# Mutating an antibody Fv against Plexin-A4

Target, an IPT/TIG domain of mouse Plexin-A4: PRITEIIPVTGPREGGTKVTIRGENLGLEFRDIASHVKVAGVECSPLVDGYIPAEQIVCEMGEAKPSQHAGFVEICVAVCRPEFMARSSQLYYFM

Starting binder: VH: EVQLLESGGGLVQPGGSLRLSCAASGFTLEDYMLAWVRQAPGKGLEWVSLLLGDGDEIYYADSVKGRFTISRDNSKNTLFLQMNRLRVEDTAVYFCVRMSVDNGIFSYLWGRGTLVTVSS VL: DIQMTQSPSTLSASVGDRVTMTCRASQTVQDLLAWYQQKPGKAPKLLIYQASKLQSGIPSRFSGSGSGTEFTLTISSLQPDDVATYYCQQFNQRWTFGLGTKVEIK

Here is the predicted structure of the unmutated complex.
């Protein structure tokens, strides 16, 4: 799997921002990606109605701790092993 | 007064080690994004290492990965850069940088820098 | 990593001139671009963040524009205090800087 773009790249620490993750080989069905989507170390809950097989994940940001400031998006496709994981090149910043 | 003060630079032979310190005053380092940025003499700026979270969000430039370690001691309010297996190309002024985003406004605080010279 | 290309490398102008320099990214950085001023022996000073937003305390003669891959820093009326090297930096991905534009007075 590969992440090519995340939108937006900022959001409030309280959560609720819907983050779109675009890429390649992002699973064949929603359950392939539903167990592990993290943005800057924070859970981002995948939304089934935003999922496009192989191409797109939309998730809703959870709440960040005061000590969490920024980081990459990380996803697992089916299992969380290195060959089935993707990490964004873009950073996401908490505000 | 809010400031960052780097120390620990000096002359070292290739293969040697140095530890840089960055003491913060007027604010708590743990509350901010932190970085080391270097500038070789007469050259541009290069990010060396980023500390973006609780210690799990630590990143290094490829040129220093495996040789340099960023860390923060909260009891001393001090950021460190442990530099091992130094090379001539690591010669630079090293800056400590604090970054934050608050209400959509980015702010940066730079230290004065500390010079590291790696030569035979 | 994203390559940041600044031009020109050196720029010579007279006091009062309008000065423009550019920064080009090898791929989109959206608006996550900062401009810094650096004088010899000093730390860089943030001028512009998010491509066009003026940092507090920076004179209004500095302005930034652009998005995506092409960005411009403008000094509307060059002053002697503006002699410095100017760097762009993207923070959309791992942070990278341009090589700088050195501004001199004729």
């Amino acid at each position: 799997p590969r992440i090519t773009e995340i939108i937006p790249v900022t959001g409030p620490r309280e959560g609720g921002t819907k983050v779109t993750i675009r890429g390649e080989n992002l699973g064949l069905e929603f359950r392939d990606i539903a167990s592990h989507v993290k943005v800057a170390g924070v859970e981002c809950s995948p939304l089934v109605d935003g999922y496009i097989p192989a191409e797109q994940i939309v998730c809703e940001m959870g709440e960040a701790k005061p000590s969490q400031h920024a980081g990459f998006v990380e996803i697992c496709v089916a299992v969380c092993r290195p060959e089935f994981m993707a990490r964004s090149s873009q950073l996401y910043y908490f505000m | 007064e809010v400031q960052l003060l780097e120390s620990g630079g000096g002359l070292v032979q290739p293969g040697g080690s140095l530890r840089l310190s960055c003491a913060a005053s007027g604010f708590t380092l743990e509350d901010y994004m932190l970085a080391w940025v270097r500038q070789a003499p007469g050259k541009g700026l290069e990010w060396v290492s980023l500390l973006l979270g609780d210690g799990d969000e630590i990143y290094y430039a490829d040129s220093v990965k495996g040789r340099f370690t960023i860390s923060r001691d909260n009891s001393k309010n001090t950021l460190f850069l442990q530099m091992n297996r130094l090379r001539v190309e690591d010669t630079a002024v090293y800056f400590c940088v604090r970054m934050s985003v608050d209400n959509g406004i980015f702010s940066y605080l730079w230290g004065r820098g500390t010079l590291v010279t790696v030569s035979s | 990593d994203i390559q940041m290309t600044q031009s020109p490398s050196t720029l010579s102008a007279s006091v009062g001139d309008r000065v423009t320099m550019t920064c080009r990214a090898s791929q989109t950085v959206q608006d996550l671009l900062a401009w810094y001023q650096q004088k010899p022996g000093k730390a860089p000073k943030l001028l512009i963040y998010q491509a066009s937003k003026l940092q507090s305390g920076i004179p209004s003669r500095f302005s930034g524009s652009g998005s995506g891959t092409e960005f411009t820093l403008t000094i509307s009326s060059l002053q002697p205090d503006d002699v410095a090297t100017y760097y762009c930096q993207q923070f959309n991905q791992r942070w990278t800087f341009g090589l700088g534009t050195k501004v001199e007075i004729k």

The site centres on two target stretches, Ser67 to Phe72 and Arg87 to Met95. The heavy chain grips mainly the first, and the light chain the second, along with Val9. Binder residues carry H: or L:, target residues have no prefix, and numbering is sequential along each chain.

All structures and outcomes here are computed, with no experiment behind them. Each variant is built on, and compared with, the best design so far, called the incumbent.

## Variant 1

Q: With H:Asp54Asn and L:Leu32Val, is the binder predicted to hold the target more firmly?

A: No, less firmly. In the starting design, H:Asp54 in CDR-H2 hydrogen-bonds to Ser67, and L:Leu32 in CDR-L1 rests against Val9. One mutation removes a charge and the other shortens a greasy side chain. The variant cannot be placed reliably, so its contacts are unknown.

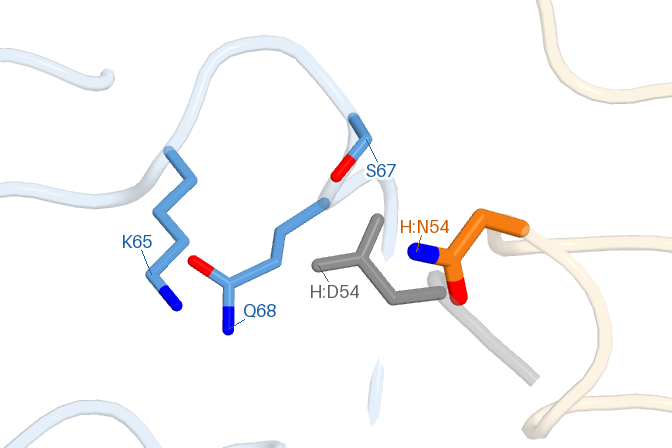
H:Asp54Asn with Lys65, Ser67 and Gln68, showing the old side chain in gray, the new in orange and target residues in blue. Throughout, dashed lines are the polar contacts of just the one model drawn; a bond that most other predictions lack is treated as absent in the text.

## Variant 2

Q: Are H:Met33Val and L:Asn92Tyr a predicted gain, loss or wash?

A: A wash. In CDR-H1, the shorter H:Val33 keeps His69 but loses Tyr93. In CDR-L3, L:Tyr92 gives up a hydrogen bond to Gln90 but reaches Val9 and bonds to the Ile6 backbone. The effects may cancel, and the starting design stays.

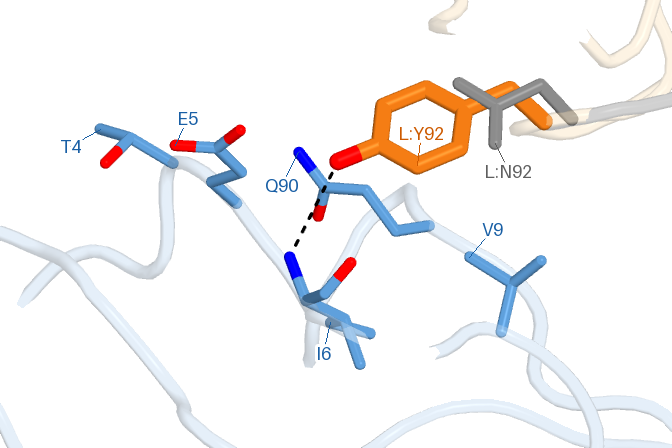
L:Asn92Tyr with Thr4, Glu5, Ile6, Val9 and Gln90.

## Variant 3

Q: Is L:Gln93Thr good or bad for predicted binding?

A: Good, and it becomes the incumbent. Both residues lie against Ser89 and Gln90, so the contacts do not explain the gain. Threonine may simply fill this CDR-L3 position with less flexibility to lose.

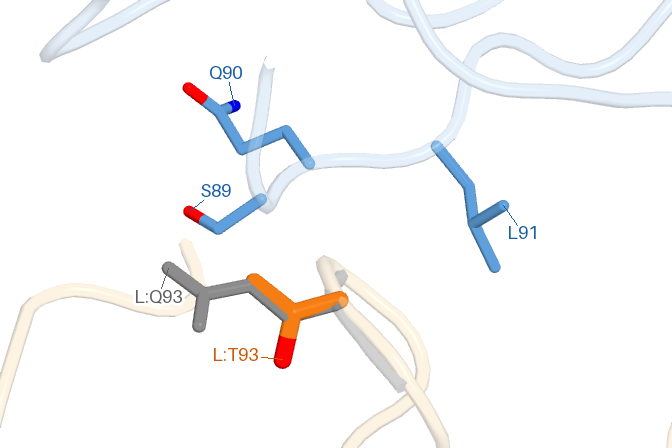
L:Gln93Thr with Ser89, Gln90 and Leu91.

## Variant 4

Q: Where does H:Glu57Trp with H:Phe106Ile rank in predicted binding?

A: Below the incumbent. H:Trp57 in CDR-H2 keeps Ala40 and adds Gly71 and Phe72, but loses the glutamate's hydrogen bond to the Gly41 backbone. H:Ile106 in CDR-H3 meets Met95, whereas phenylalanine only grazed Thr10. H:Leu52 also loses its backbone bond to His69, so the new packing may come at the expense of the existing fit.

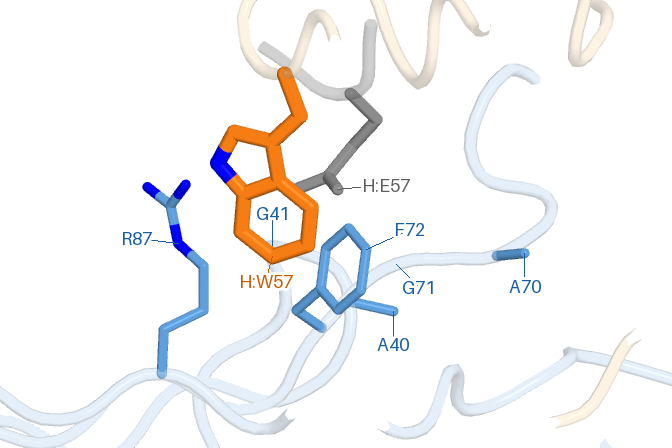
H:Glu57Trp with Ala40, Gly41, Ala70, Gly71, Phe72 and Arg87.

## Variant 5

Q: Do H:Asp54Ser and H:Met99Leu tighten the modelled grip?

A: No, they loosen it. H:Ser54 bonds to Ser67 backbone to backbone, replacing the aspartate's hydrogen bond and dropping its charge. H:99 in CDR-H3 only brushes Tyr93 either way, and L:Arg94 leaves Phe72. Either mutation could be responsible.

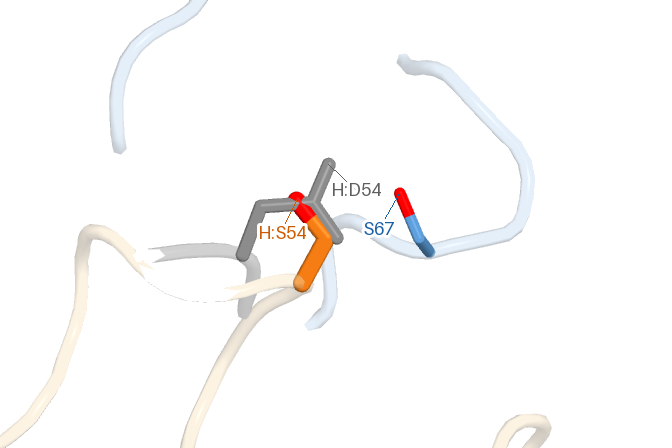
H:Asp54Ser with Ser67.

## Variant 6

Q: Gain, loss or wash in the prediction for H:Leu52Met and H:Tyr59Phe?

A: A loss. In CDR-H2, H:Met52 keeps leucine's backbone bonds to His69 and Ala70 and its packing against Ala70 and Leu91. H:Phe59 still meets Phe72, minus a hydroxyl. These unchanged contacts leave the result unexplained.

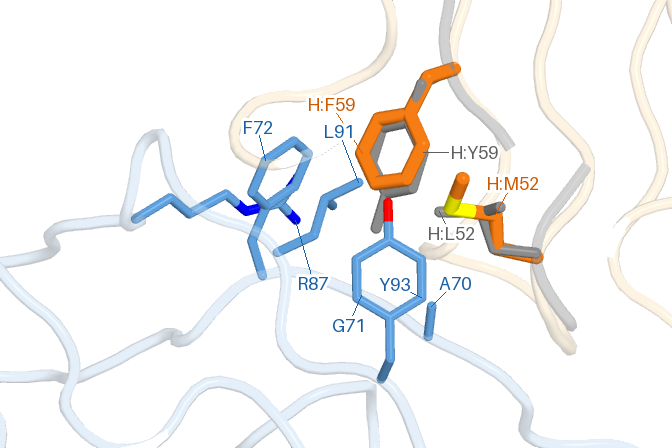
H:Leu52Met and H:Tyr59Phe with Ala70, Gly71, Phe72, Arg87, Leu91 and Tyr93.

## Variant 7

Q: Does H:Asp54Gln help or hurt predicted binding?

A: It hurts. Glutamine retains a hydrogen bond to Ser67 and even packs against it, so that bond alone is not enough. All three replacements so far remove a negative charge, suggesting that the carboxylate matters.

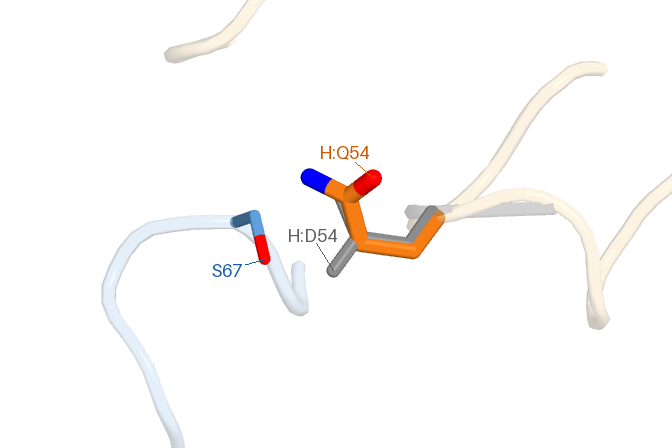
H:Asp54Gln with Ser67.

## Variant 8

Q: How is H:Leu52Ile with H:Gly53Leu expected to rank?

A: Below the incumbent. H:Ile52 loses the backbone bonds to His69 and Ala70, and H:Leu53 makes no lasting contact where glycine skimmed Ser67 to His69. H:Asp54 also lets go of Ser67. Branching at one position or bulk at the next probably distorts CDR-H2.

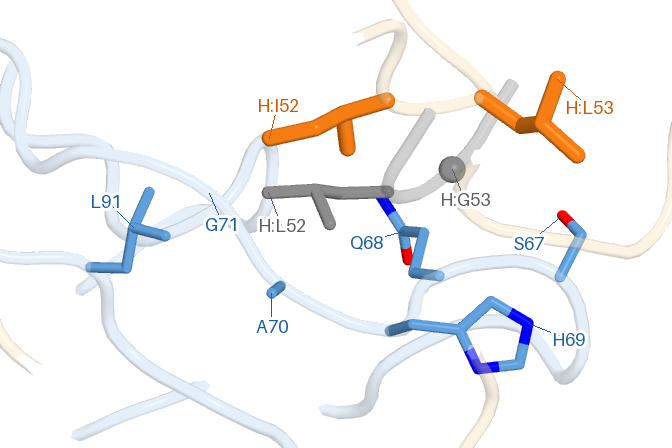
H:Leu52Ile and H:Gly53Leu with Ser67, Gln68, His69, Ala70, Gly71 and Leu91.

## Variant 9

Q: Would H:Tyr32Leu and H:Gly104Val give a firmer predicted hold?

A: No, a much weaker one, with no trustworthy bound structure. H:Tyr32 in CDR-H1 and H:Gly104 in CDR-H3 only graze His69 and Met95, respectively, in the incumbent. Either may matter more for loop shape than for contact.

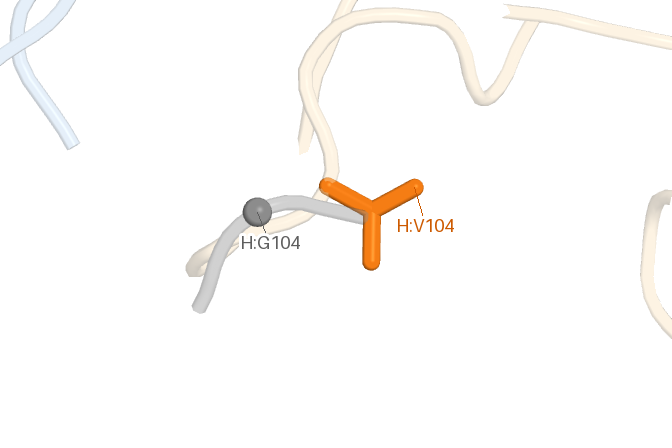
H:Gly104Val laid onto the earlier design's pose, with no target residue close enough to draw.

## Variant 10

Q: Do H:Asp54Lys and L:Leu32Phe compute as a gain, loss or wash?

A: A large loss, again without a dependable pose. Lysine reverses the charge beside Ser67, and phenylalanine puts a rigid ring where leucine met Val9. Their effects cannot be separated.

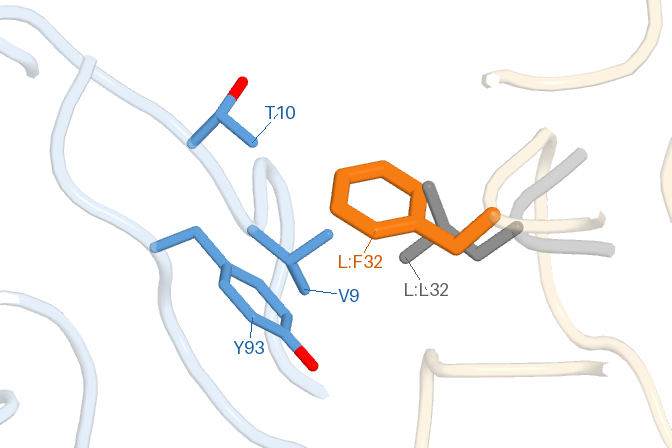
L:Leu32Phe with Val9, Thr10 and Tyr93.

## Variant 11

Q: Are H:Glu57Gln and L:Asn92Tyr good or bad for modelled binding?

A: Very good, and both enter the incumbent. H:Gln57 stays against Ala40 but loses the Gly41 bond. L:Tyr92 keeps its backbone bond to Leu91 and its packing against Gln90, trading the Gln90 hydrogen bond for contact with Val9, from which L:Leu32 withdraws. A neutral amide and added hydrophobic cover could both help. The tyrosine was part of a wash in variant 2, and neither mutation is tested alone.

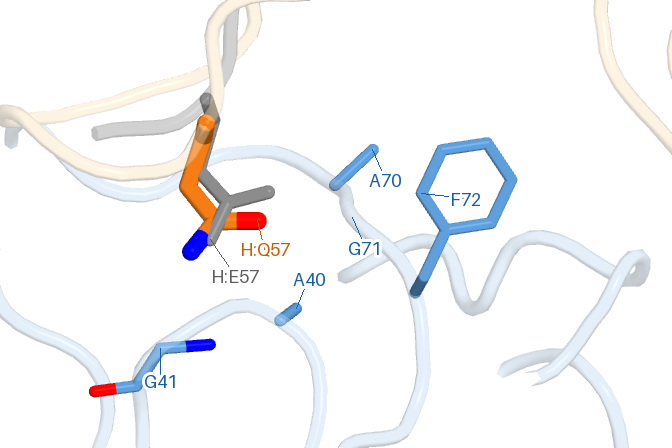
H:Glu57Gln with Ala40, Gly41, Ala70, Gly71 and Phe72.

## Variant 12

Q: Where does the prediction place H:Tyr32Glu?

A: Below the incumbent. Both side chains merely brush His69, but H:Asp54 loses its bond to Ser67. Together with variant 9, this suggests the aromatic ring supports the neighbouring loops.

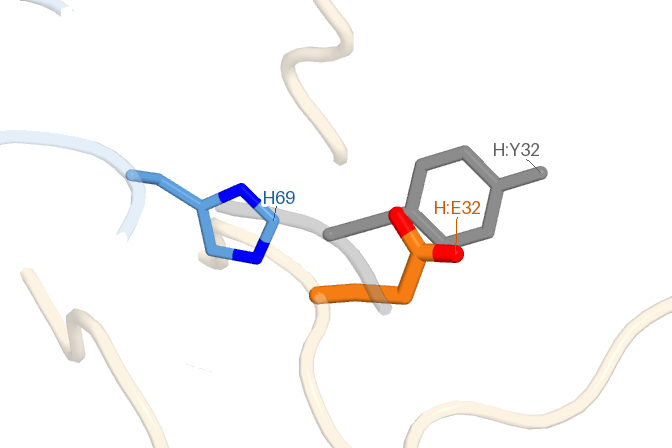
H:Tyr32Glu with His69.

## Variant 13

Q: With H:Gly104Gln and L:Gln30Tyr, should the modelled binder hold on more firmly?

A: No, less firmly. H:Gln104 packs against Met95, while L:30 in CDR-L1 swaps a faint touch on Val9 for one on Glu5. The contacts offer no clear cause, though both variants that replace H:Gly104 fare worse, so the loop may need its flexibility.

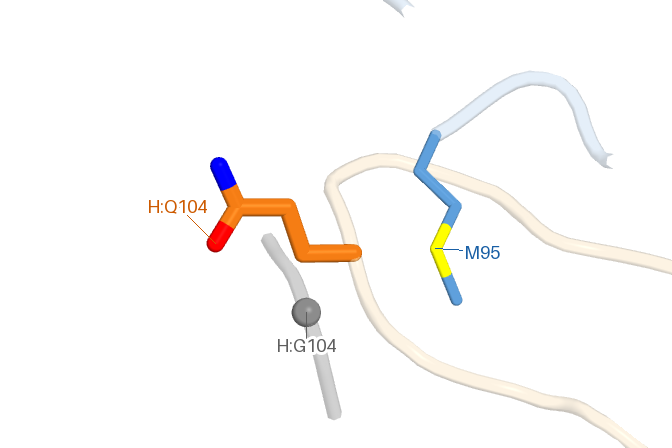
H:Gly104Gln with Met95.

## Variant 14

Q: Are L:Leu32Pro and L:Tyr92Gly an expected gain, loss or wash?

A: A large loss. Proline makes no stable contact, and glycine gives up Val9, Gln90 and the backbone bond to Leu91. The binder shifts, breaking the bond from the L:Phe91 backbone to Tyr93. A lost ring and altered backbone freedom plausibly unseat the light chain.

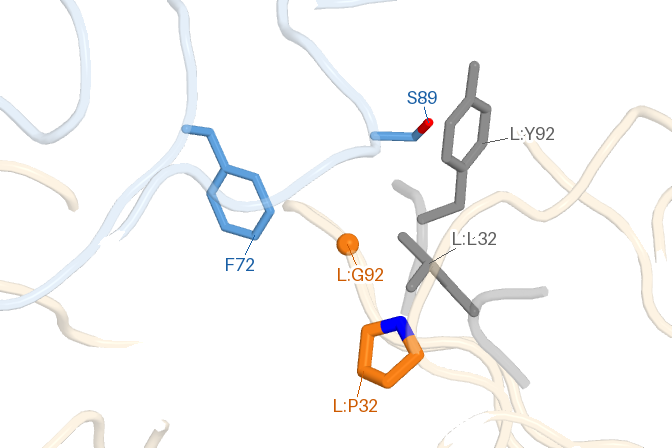
L:Tyr92Gly and L:Leu32Pro with Phe72 and Ser89, the old binder laid onto the new pose.

## Variant 15

Q: Is L:Leu32Ile good or bad for computed binding?

A: Very bad. Leucine only grazes Val9 in the incumbent, and isoleucine grazes Val9 and Tyr93, which hardly explains the drop. Variants with valine, phenylalanine and proline here also lose, suggesting that leucine's exact shape matters.

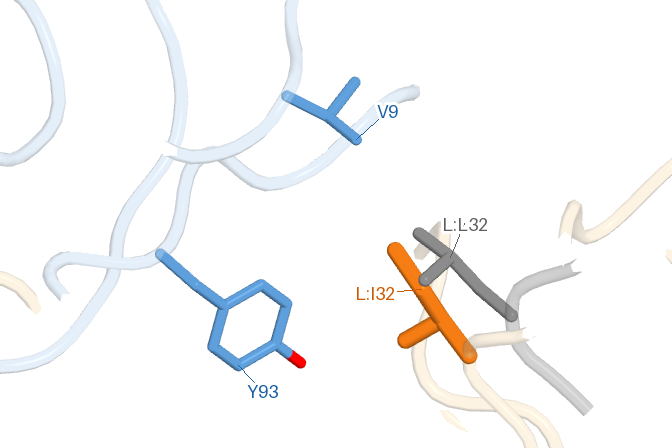
L:Leu32Ile with Val9 and Tyr93.

## Variant 16

Q: How does H:Ile58Trp with L:Phe91Met rank in predicted binding?

A: Above the incumbent, which it replaces. H:58 in CDR-H2 goes from no regular contact to a hydrogen bond between its backbone and Arg87, and H:Gln57 gains a bond to Glu74. L:Met91 in CDR-L3 preserves phenylalanine's packing and backbone bond with Tyr93. CDR-H2 may be better seated, but neither mutation can claim the credit alone.

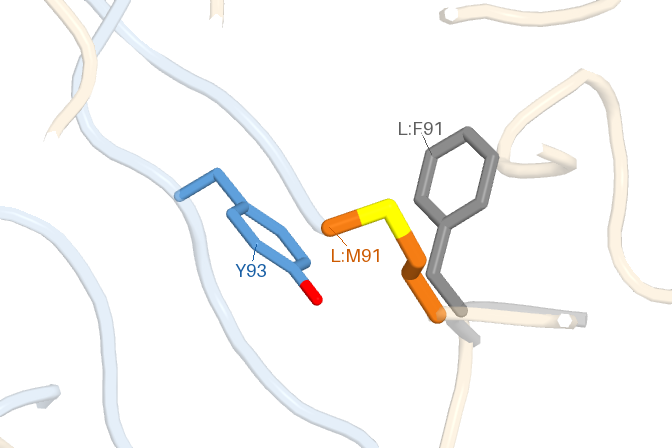
L:Phe91Met with Tyr93.

## What this target wants

Variant 16 is the best overall, with a confidently modelled interface and far better predicted binding than the start. It carries H:Glu57Gln, H:Ile58Trp, L:Phe91Met, L:Asn92Tyr and L:Gln93Thr.

Final binder: VH: EVQLLESGGGLVQPGGSLRLSCAASGFTLEDYMLAWVRQAPGKGLEWVSLLLGDGDQWYYADSVKGRFTISRDNSKNTLFLQMNRLRVEDTAVYFCVRMSVDNGIFSYLWGRGTLVTVSS VL: DIQMTQSPSTLSASVGDRVTMTCRASQTVQDLLAWYQQKPGKAPKLLIYQASKLQSGIPSRFSGSGSGTEFTLTISSLQPDDVATYYCQQMYTRWTFGLGTKVEIK

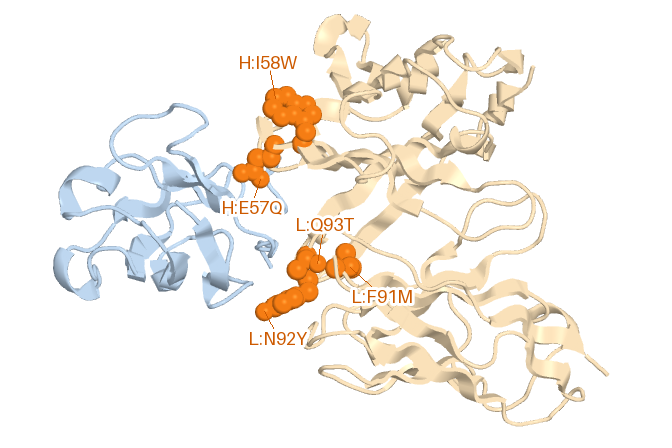
The final complex, with the target pale blue, the binder pale orange and side chains that differ from the start as orange spheres.

On the heavy chain, the predictions favor a short acidic residue at H:54, where aspartate ends up bonded to Ser67 and salt-bridged to Lys65. They favor H:Leu52 and H:Gly53 along Ala70 to Phe72, a neutral amide at H:57 bonding to Glu74, and H:Tyr59 against Phe72. H:Trp58 meets Arg87 through its backbone, while H:Val101 and H:Phe106 cover Met95.

On the light chain, they favor hydrophobic methionine at L:91 and leucine at L:32 against Tyr93, which also hydrogen-bonds to L:Trp95. An aromatic L:92 spans Val9 and Gln90, and a compact threonine at L:93 sits against Ser89 and Gln90. Of the five retained mutations, only this threonine is shown to help by itself.

The predictions disfavor removing the charge at H:54 or replacing L:Leu32 or H:Tyr32. On weaker evidence from paired mutations, they also disfavor adding side chains at H:Gly53 or H:Gly104. Even a residue that scarcely meets the target can be costly to change.